# Reading the Interface Between a Minibinder and AlkB

A lone tryptophan, with its broad indole ring, sits in a loop of the site we are studying, among arginines and hydrophobic side chains. The target is the alpha-ketoglutarate-dependent dioxygenase AlkB from a gammaproteobacterium, and its partner is a helical minibinder of 94 residues. Every structure and outcome here is computed, and none is measured.

Target sequence: MTYAPPQHVASAGTTPADLRELLLVPAFLSRRDADELFRHCLADLDWRQERVRLFGREMDAPRLCACYGRPGLAYRYSGVTRRCAPWTAPLREAVERIGQRLGASFNFVLANRYRDGSDAVGWHADDERGIGPVIASVSLGSERLFRVRPREGGPSTALRLGHGDLVLMWGRCQRDFRHALPRTRAPVGTRVNLTLRRVGSPGFRARAGVT

Starting binder: SLQEAYEHFEANVTNVKSFNKEIKLLLKKYKELKSKGEVFSKEEKFALNDIIFESINLMEEFGPEGLKEEDKEDYKQVQEIVKEFVDEYEELNK

A model of the two together, with the target as the first chain:
Amino acid sequence: MTYAPPQHVASAGTTPADLRELLLVPAFLSRRDADELFRHCLADLDWRQERVRLFGREMDAPRLCACYGRPGLAYRYSGVTRRCAPWTAPLREAVERIGQRLGASFNFVLANRYRDGSDAVGWHADDERGIGPVIASVSLGSERLFRVRPREGGPSTALRLGHGDLVLMWGRCQRDFRHALPRTRAPVGTRVNLTLRRVGSPGFRARAGVT
Amino acid sequence: SLQEAYEHFEANVTNVKSFNKEIKLLLKKYKELKSKGEVFSKEEKFALNDIIFESINLMEEFGPEGLKEEDKEDYKQVQEIVKEFVDEYEELNK
């Protein structure tokens, strides 16, 4: 199955020179739509700090997460499985509109909340089995530096992701690259990221991660 | 610094064998800084936290499910080193 971004999306975005099958679309959401969605996410999503169990110790992951999708979907983070909550109406509507604009269908959202610059996620790929090839990552709130690096090694490419920006990934992007949101000392506010995916059957378990 | 060593680690881990090689270099660098009393800065504690959480992501990417027989010993050694980092981080934060 071969996906390509619709022409009006592709022409509004940029692919950095060292990356493939990744498109950055600034201000994909209007300021108004981004403000409304951000407000909803902060006020109404079921944010939890995931705990990592490692070698008999428990450590808090450096961010908050919430998961939404169709009944029966779950995600797993370091030995802990969490079922997704039923859609909120504003989130469902936003996800459906984003899908229509991208020519894609999404049924699962992993939301990550970075409270300040000390919250982060390390290098990973969103490459679990049963995931459709298109991943849409929508940023809300404070600008953060997002980094993408070849899996085969080498320097990373930095993307500044601000309020309403989209990173669209498809094809072999998750096979070829890893991505991260590093800590920053810069005085930044809260960022919410919505990672939109199409996942398969009930019982699917995404690994915790972020775009 | 530990942050610089972490950045080298990030750029060079592509499989289980390179993971084991690179995390051993990180541990060596950490022990060097610890012997000089240089692990208490906020920056070094953040770097240690980053090493741990990056290693969690990499361990989940490479295994334990689907781990090739030839990589099992390297994966075990990685786990032992990550455990050492976790123990050190917990000690520094008590």

Each mutant is made from the best design so far, called the template, and compared with it. All mutations are in the binder.

## 1. Glu10 to Ala

What happens when Glu10, in helix 1, shrinks to Ala? The modelled interface improves, and this mutant becomes the template. Glu10 lies against target Trp123 and hydrogen bonds to it, while Ala keeps only the backbone hydrogen bond to target Arg149. Perhaps confining a flexible, charged side chain there costs more than its contacts repay.

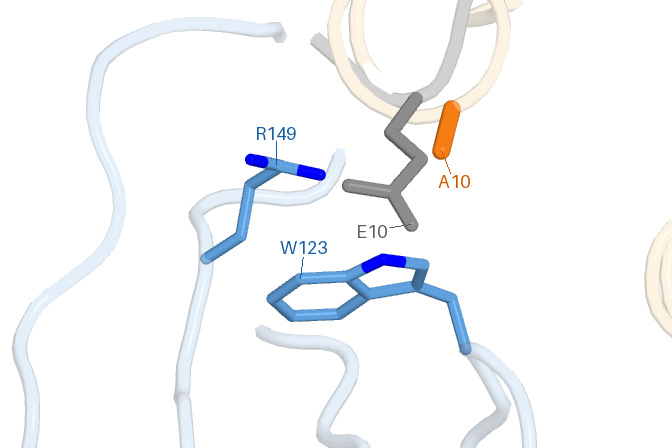
Glu10 to Ala beside target Trp123 and Arg149, with the old side chain gray, the new one orange and target residues blue. Dashes in these pictures mark polar contacts in a single prediction; the text goes by what most predictions agree on, which may be fewer bonds.

## 2. Asp50 to Trp and Ile52 to Val

How does helix 3 take Asp50 to Trp together with Ile52 to Val? The mutant ranks far worse. Trp spreads over target Ala120, Val121, Gly122, Pro182 and Arg183, but cannot replace Asp's salt bridge to that arginine. Val, like Ile, touches target Met59. The lost charge pair is a likely cause, though this mutant cannot separate the two mutations.

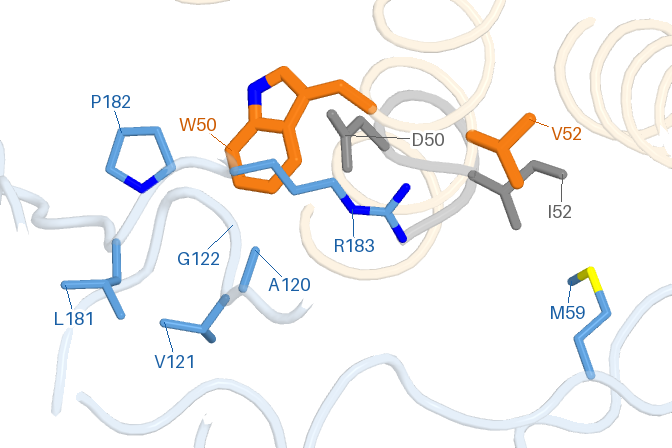
Asp50 to Trp and Ile52 to Val, with target residues including Met59, Pro182 and Arg183.

## 3. Val86 to Thr

Does changing Val86 to Thr in helix 4 matter? It is predicted to be harmless but no help, so the template stays. Val touches target Leu54 and Arg57, whereas Thr touches Leu54 and Met59, and binder Glu90 gains a salt bridge to target Arg57. Their similar branched shapes may explain the tolerance.

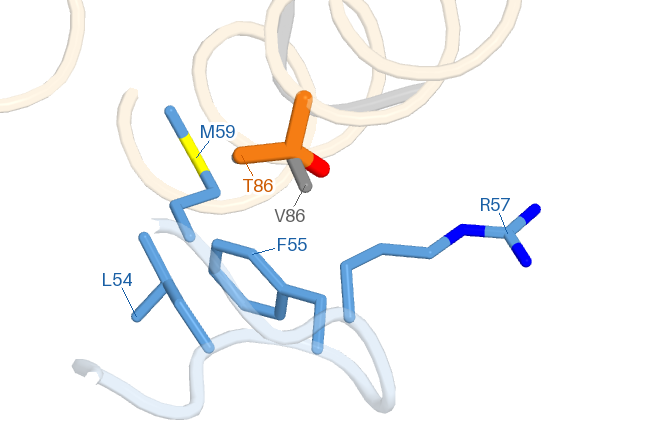
Val86 to Thr among target Leu54, Phe55, Arg57 and Met59.

## 4. Asp50 to Asn

What about Asp50 to Asn, on its own? Predicted binding is far weaker. Asn still rests against target Arg183 and hydrogen bonds to it, but the salt bridge is gone. Since the side chains are nearly the same size, the negative charge appears to be what counts.

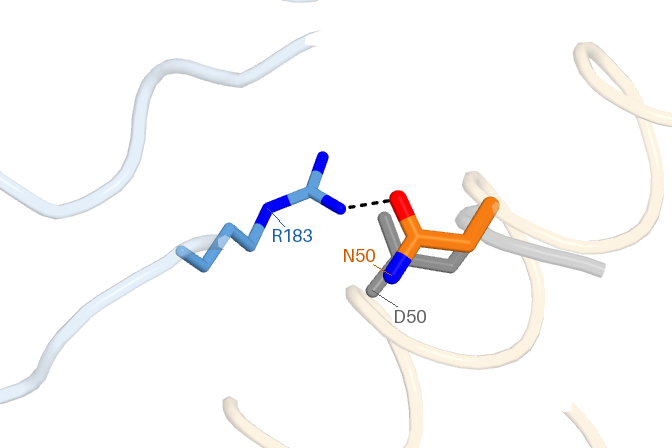
Asp50 to Asn beside target Arg183.

## 5. Ala10 to Phe

Suppose Ala10 becomes Phe: what follows? The modelled interface deteriorates sharply. Phe keeps the backbone bond to target Arg149 and restores contact with target Trp123. Aromatic rings often pair well, yet both Glu and Phe touch this tryptophan and both trail Ala, suggesting that position 10 is best kept small.

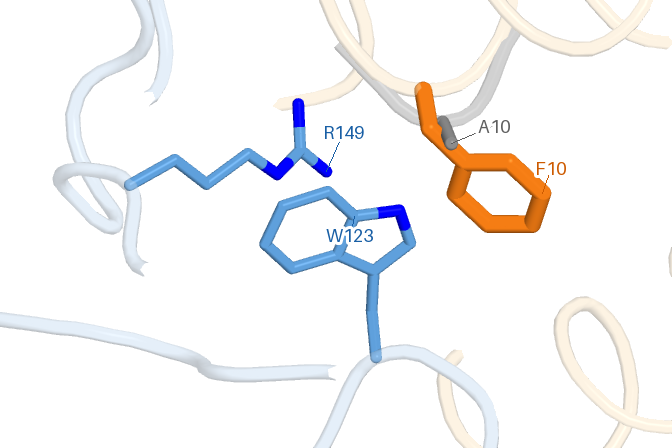
Ala10 to Phe with target Trp123 and Arg149.

## 6. Asp87 to Pro

What does Asp87 to Pro do in helix 4? It is predicted to be very harmful. Asp forms a salt bridge with target Arg57, but the mutant cannot be placed reliably, so its contacts are unknown. Proline removes the charge and lacks the backbone NH that a helix needs, and either could contribute.

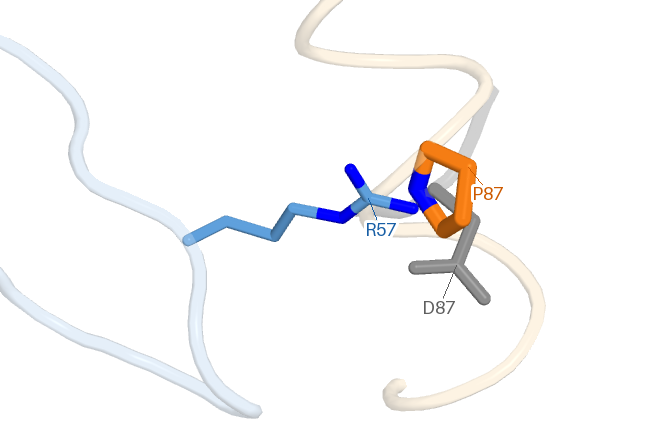
Asp87 to Pro near target Arg57, with the mutant laid onto the earlier design's pose.

## 7. Phe53 to Leu

How does Phe53 to Leu fare in helix 3? This mutant is predicted to bind more tightly and takes over as the template. Phe touches target Val52, Met59, Asp60, Ala61 and Pro62, while Leu keeps Val52, Ala61 and Pro62. An aliphatic side chain may fit this largely nonpolar patch more comfortably than a rigid ring. Meanwhile target Arg57 gains a salt bridge with binder Glu90, along with a like-charged neighbour in binder Lys83.

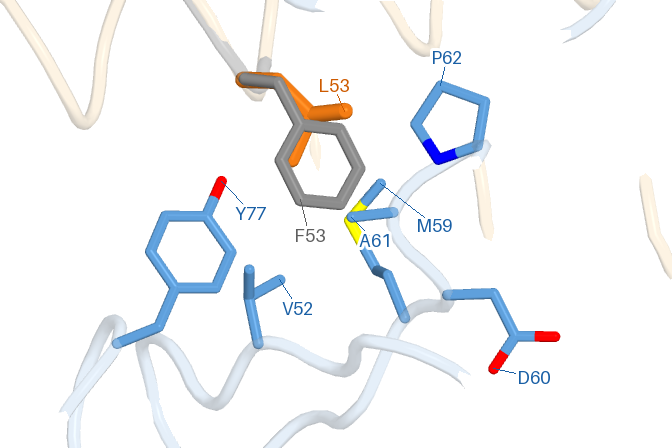
Phe53 to Leu with target Val52, Met59, Asp60, Ala61, Pro62 and Tyr77.

## 8. Lys83 to Glu and Glu90 to Pro

What comes of pairing Lys83 to Glu with Glu90 to Pro in helix 4? The pair ranks much worse. In the template, Lys83 lies against target Phe55, and Glu90 pairs with target Arg57. The mutant yields no trustworthy binding geometry. Glu83 could in principle relieve repulsion from that arginine, while proline removes an acid and may distort the helix, but neither effect is isolated.

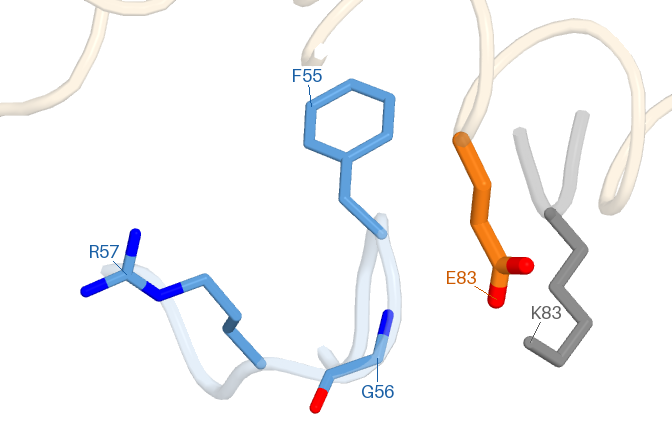
Lys83 to Glu near target Phe55, Gly56 and Arg57.

## 9. Val13 to Ile

Does Val13 to Ile, in the loop after helix 1, make a difference? It is expected to reduce affinity, and Val stays. Both residues hydrogen bond to target Arg178 through their backbone, so the contacts do not explain the loss.

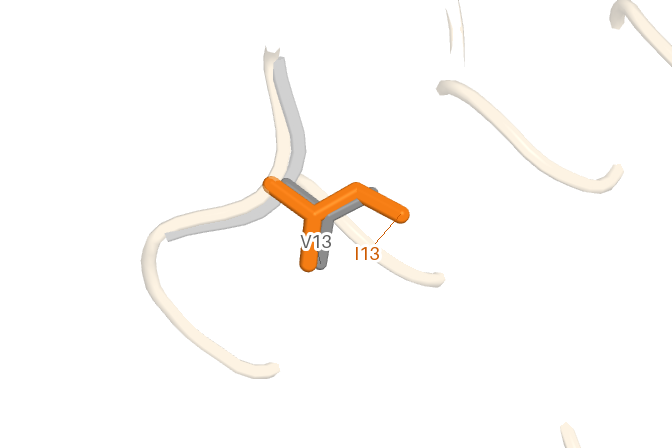
Val13 to Ile, with no target residue close enough to be drawn.

## 10. Ala11 to Lys

And if Ala11 in helix 1 becomes Lys? The mutant ranks worse. Ala only grazes target Arg149, Gly153 and Gly154, and Lys brushes Arg149 and Gly154. The long side chain finds no firm partner, but such faint contacts offer no clear cause.

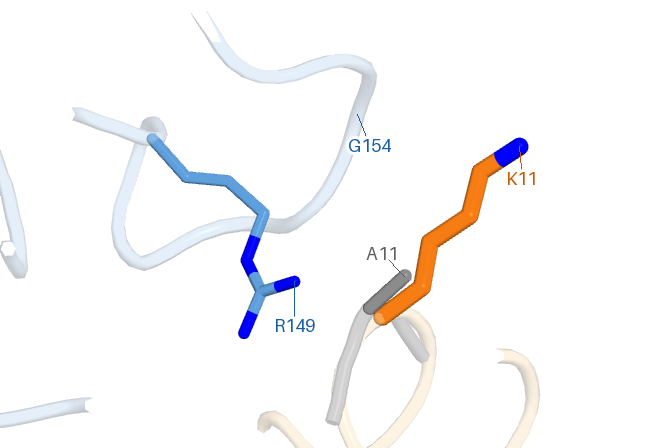
Ala11 to Lys near target Arg149 and Gly154.

## 11. Glu61 to Asp

What is the effect of shortening Glu61 to Asp in helix 3? The modelled interface deteriorates. Glu bridges target Arg151 and Arg178, whereas Asp pairs with Arg178 and Arg207. Binder Glu54 and Glu60 gain salt bridges, but binder Val13 loses its backbone bond to target Arg178. Reach seems to matter here as well as charge.

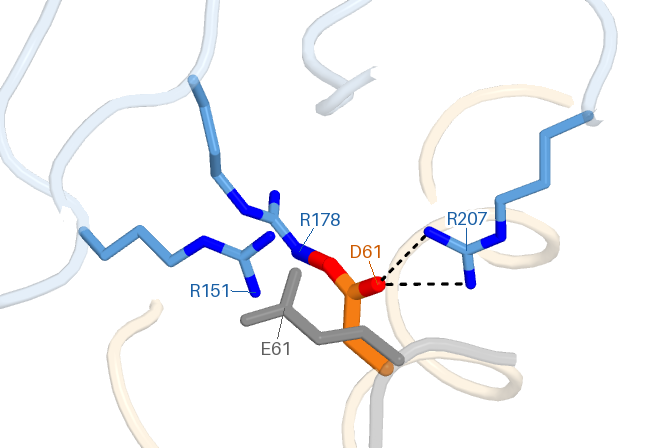
Glu61 to Asp among target Arg151, Arg178 and Arg207.

## 12. Ile52 to Leu and Val86 to Thr

Where do Ile52 to Leu and Val86 to Thr leave us? Together they are predicted to be harmful. Position 52 still touches target Met59, and position 86 still touches target Arg57. Thr86 alone was neutral on an earlier template, which casts suspicion on Leu52 without proving it responsible.

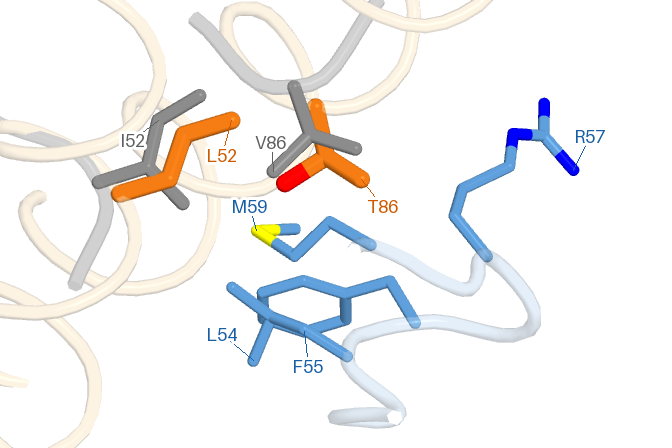
Ile52 to Leu and Val86 to Thr with target Leu54, Phe55, Arg57 and Met59.

## 13. Asp50 to Gln

How does Asp50 to Gln compare? A large drop in affinity is expected. Asp's salt bridge to target Arg183 disappears, and Gln holds no lasting contact with the target. Trp, Asn and Gln differ in shape but all lack the charge, strengthening the inference that this position needs an acid.

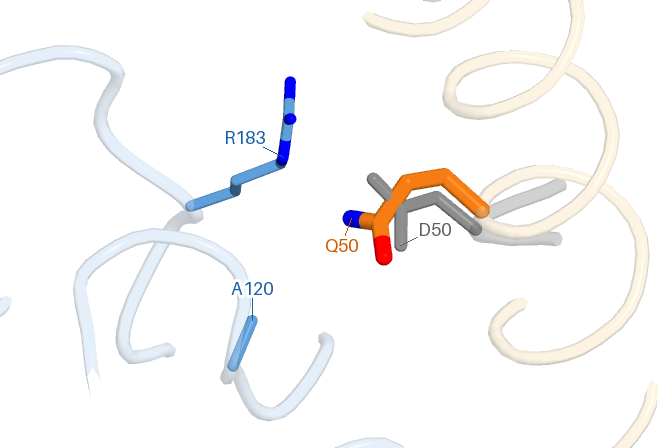
Asp50 to Gln near target Ala120 and Arg183.

## 14. Ala11 to Arg and Ile56 to Val

What results from Ala11 to Arg with Ile56 to Val? The ranking is essentially unchanged, and the template stays. Arg, like Ala, only skims the target. In helix 3, Val56 keeps Ile's contact with target Leu54 but loses target Val52, and binder Met59 no longer reaches target Leu54. Both mutations may be tolerated, or their effects may cancel.

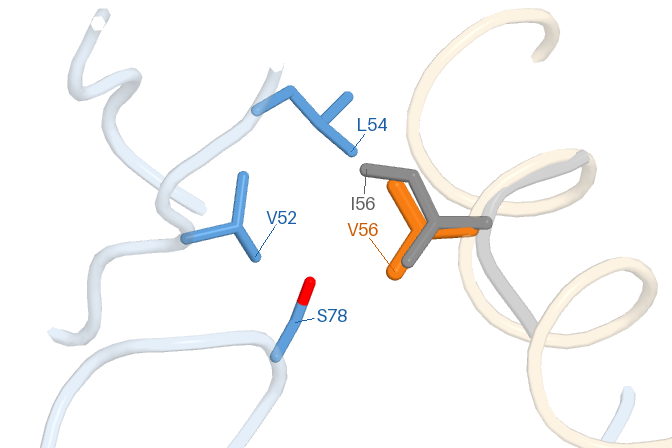
Ile56 to Val with target Val52, Leu54 and Ser78.

## 15. Ala11 to Gly

What if Ala11 is trimmed to Gly? The mutant is predicted to bind more weakly. Of Ala's faint contacts, only that with target Arg149 remains. Glycine's flexibility may loosen helix 1, though that would not account for the loss with Lys, and the contacts settle neither case.

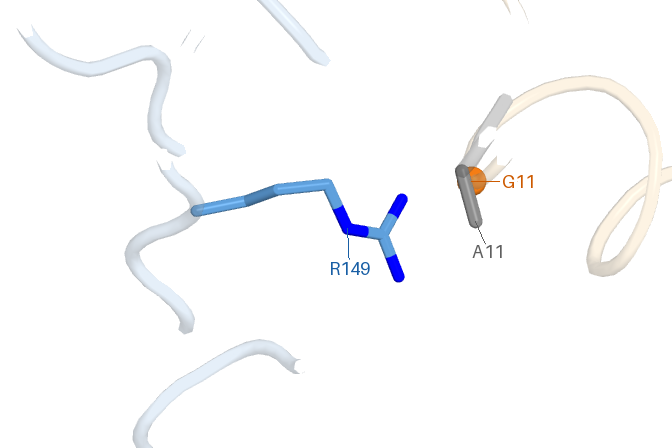
Ala11 to Gly near target Arg149.

## 16. Leu58 to Glu

How does helix 3 respond to Leu58 to Glu? The modelled interface deteriorates badly. Leu scarcely meets target Arg178, while Glu forms a salt bridge with it. However, binder Glu61 and Val13 lose their bonds to that arginine, and Glu61 ends up near the like-charged target Asp127. Binder Asn57 also loses its hydrogen bond to the backbone of target Trp123. The new acid appears to disrupt an existing network by competing for its arginine.

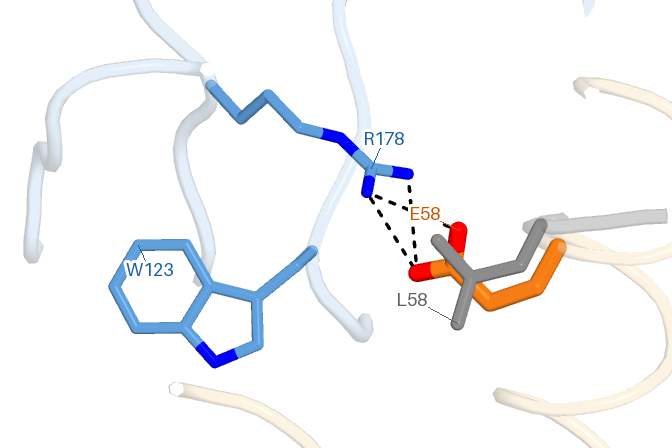
Leu58 to Glu with target Trp123 and Arg178.

## 17. Leu53 to Met and Glu54 to Gln

What do Leu53 to Met and Glu54 to Gln do together in helix 3? They are expected to enhance affinity, and both enter the template. Met keeps target Val52 and Ala61 but lets go of Pro62. Gln, like Glu, lies against target Trp123 and hydrogen bonds to its backbone, so that contact needs no charge. Elsewhere, binder Glu60 gains a salt bridge to target Arg207, and binder Val86 reaches target Met59. The gain may reflect a better overall fit, and neither mutation can be credited alone.

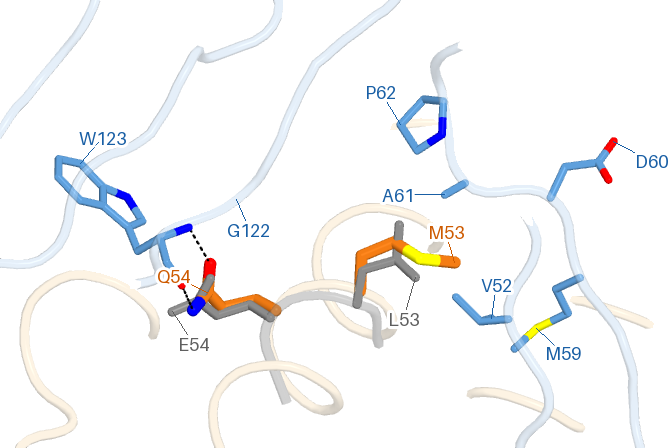
Leu53 to Met and Glu54 to Gln, with target residues including Val52, Ala61, Pro62 and Trp123.

## What does this target want from a binder?

The best design carries Ala10, Met53 and Gln54. It ranks far better than the start, and its interface is predicted with confidence.

Final binder: SLQEAYEHFAANVTNVKSFNKEIKLLLKKYKELKSKGEVFSKEEKFALNDIIMQSINLMEEFGPEGLKEEDKEDYKQVQEIVKEFVDEYEELNK

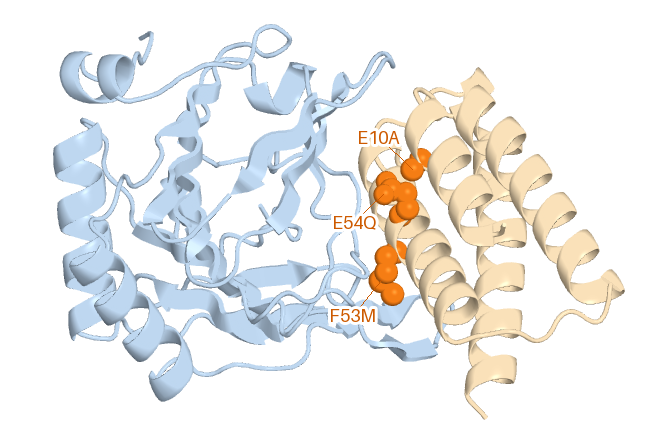
The final complex, with the target pale blue, the binder pale orange and side chains that differ from the start as orange spheres.

The predictions favor acids placed precisely against the target's arginines. The clearest case is binder Asp50 at target Arg183, where every neutral replacement fares far worse. Binder Glu61 seems to need its full length to span target Arg151 and Arg178. Binder Glu60 pairs with target Arg207, and binder Asp87 and Glu90 with target Arg57, although the value of those charges is not isolated.

Around target Trp123, the models favor a small residue at binder position 10 and keep polar side chains at 54 and 57 that bond to the tryptophan's backbone. At binder position 53, they prefer an aliphatic side chain to Phe against target Val52 and Ala61. Binder Ile52, Ile56, Val82, Val86 and Tyr89 cover the hydrophobic stretch formed by target Leu54, Phe55 and Met59, and binder Ala11 and Val13 are best left alone.

The predictions argue against bulk at position 10, a neutral residue at 50, a competing acid at 58 and, most likely, proline in helix 4. They reward a well-fitting contact over simply adding more.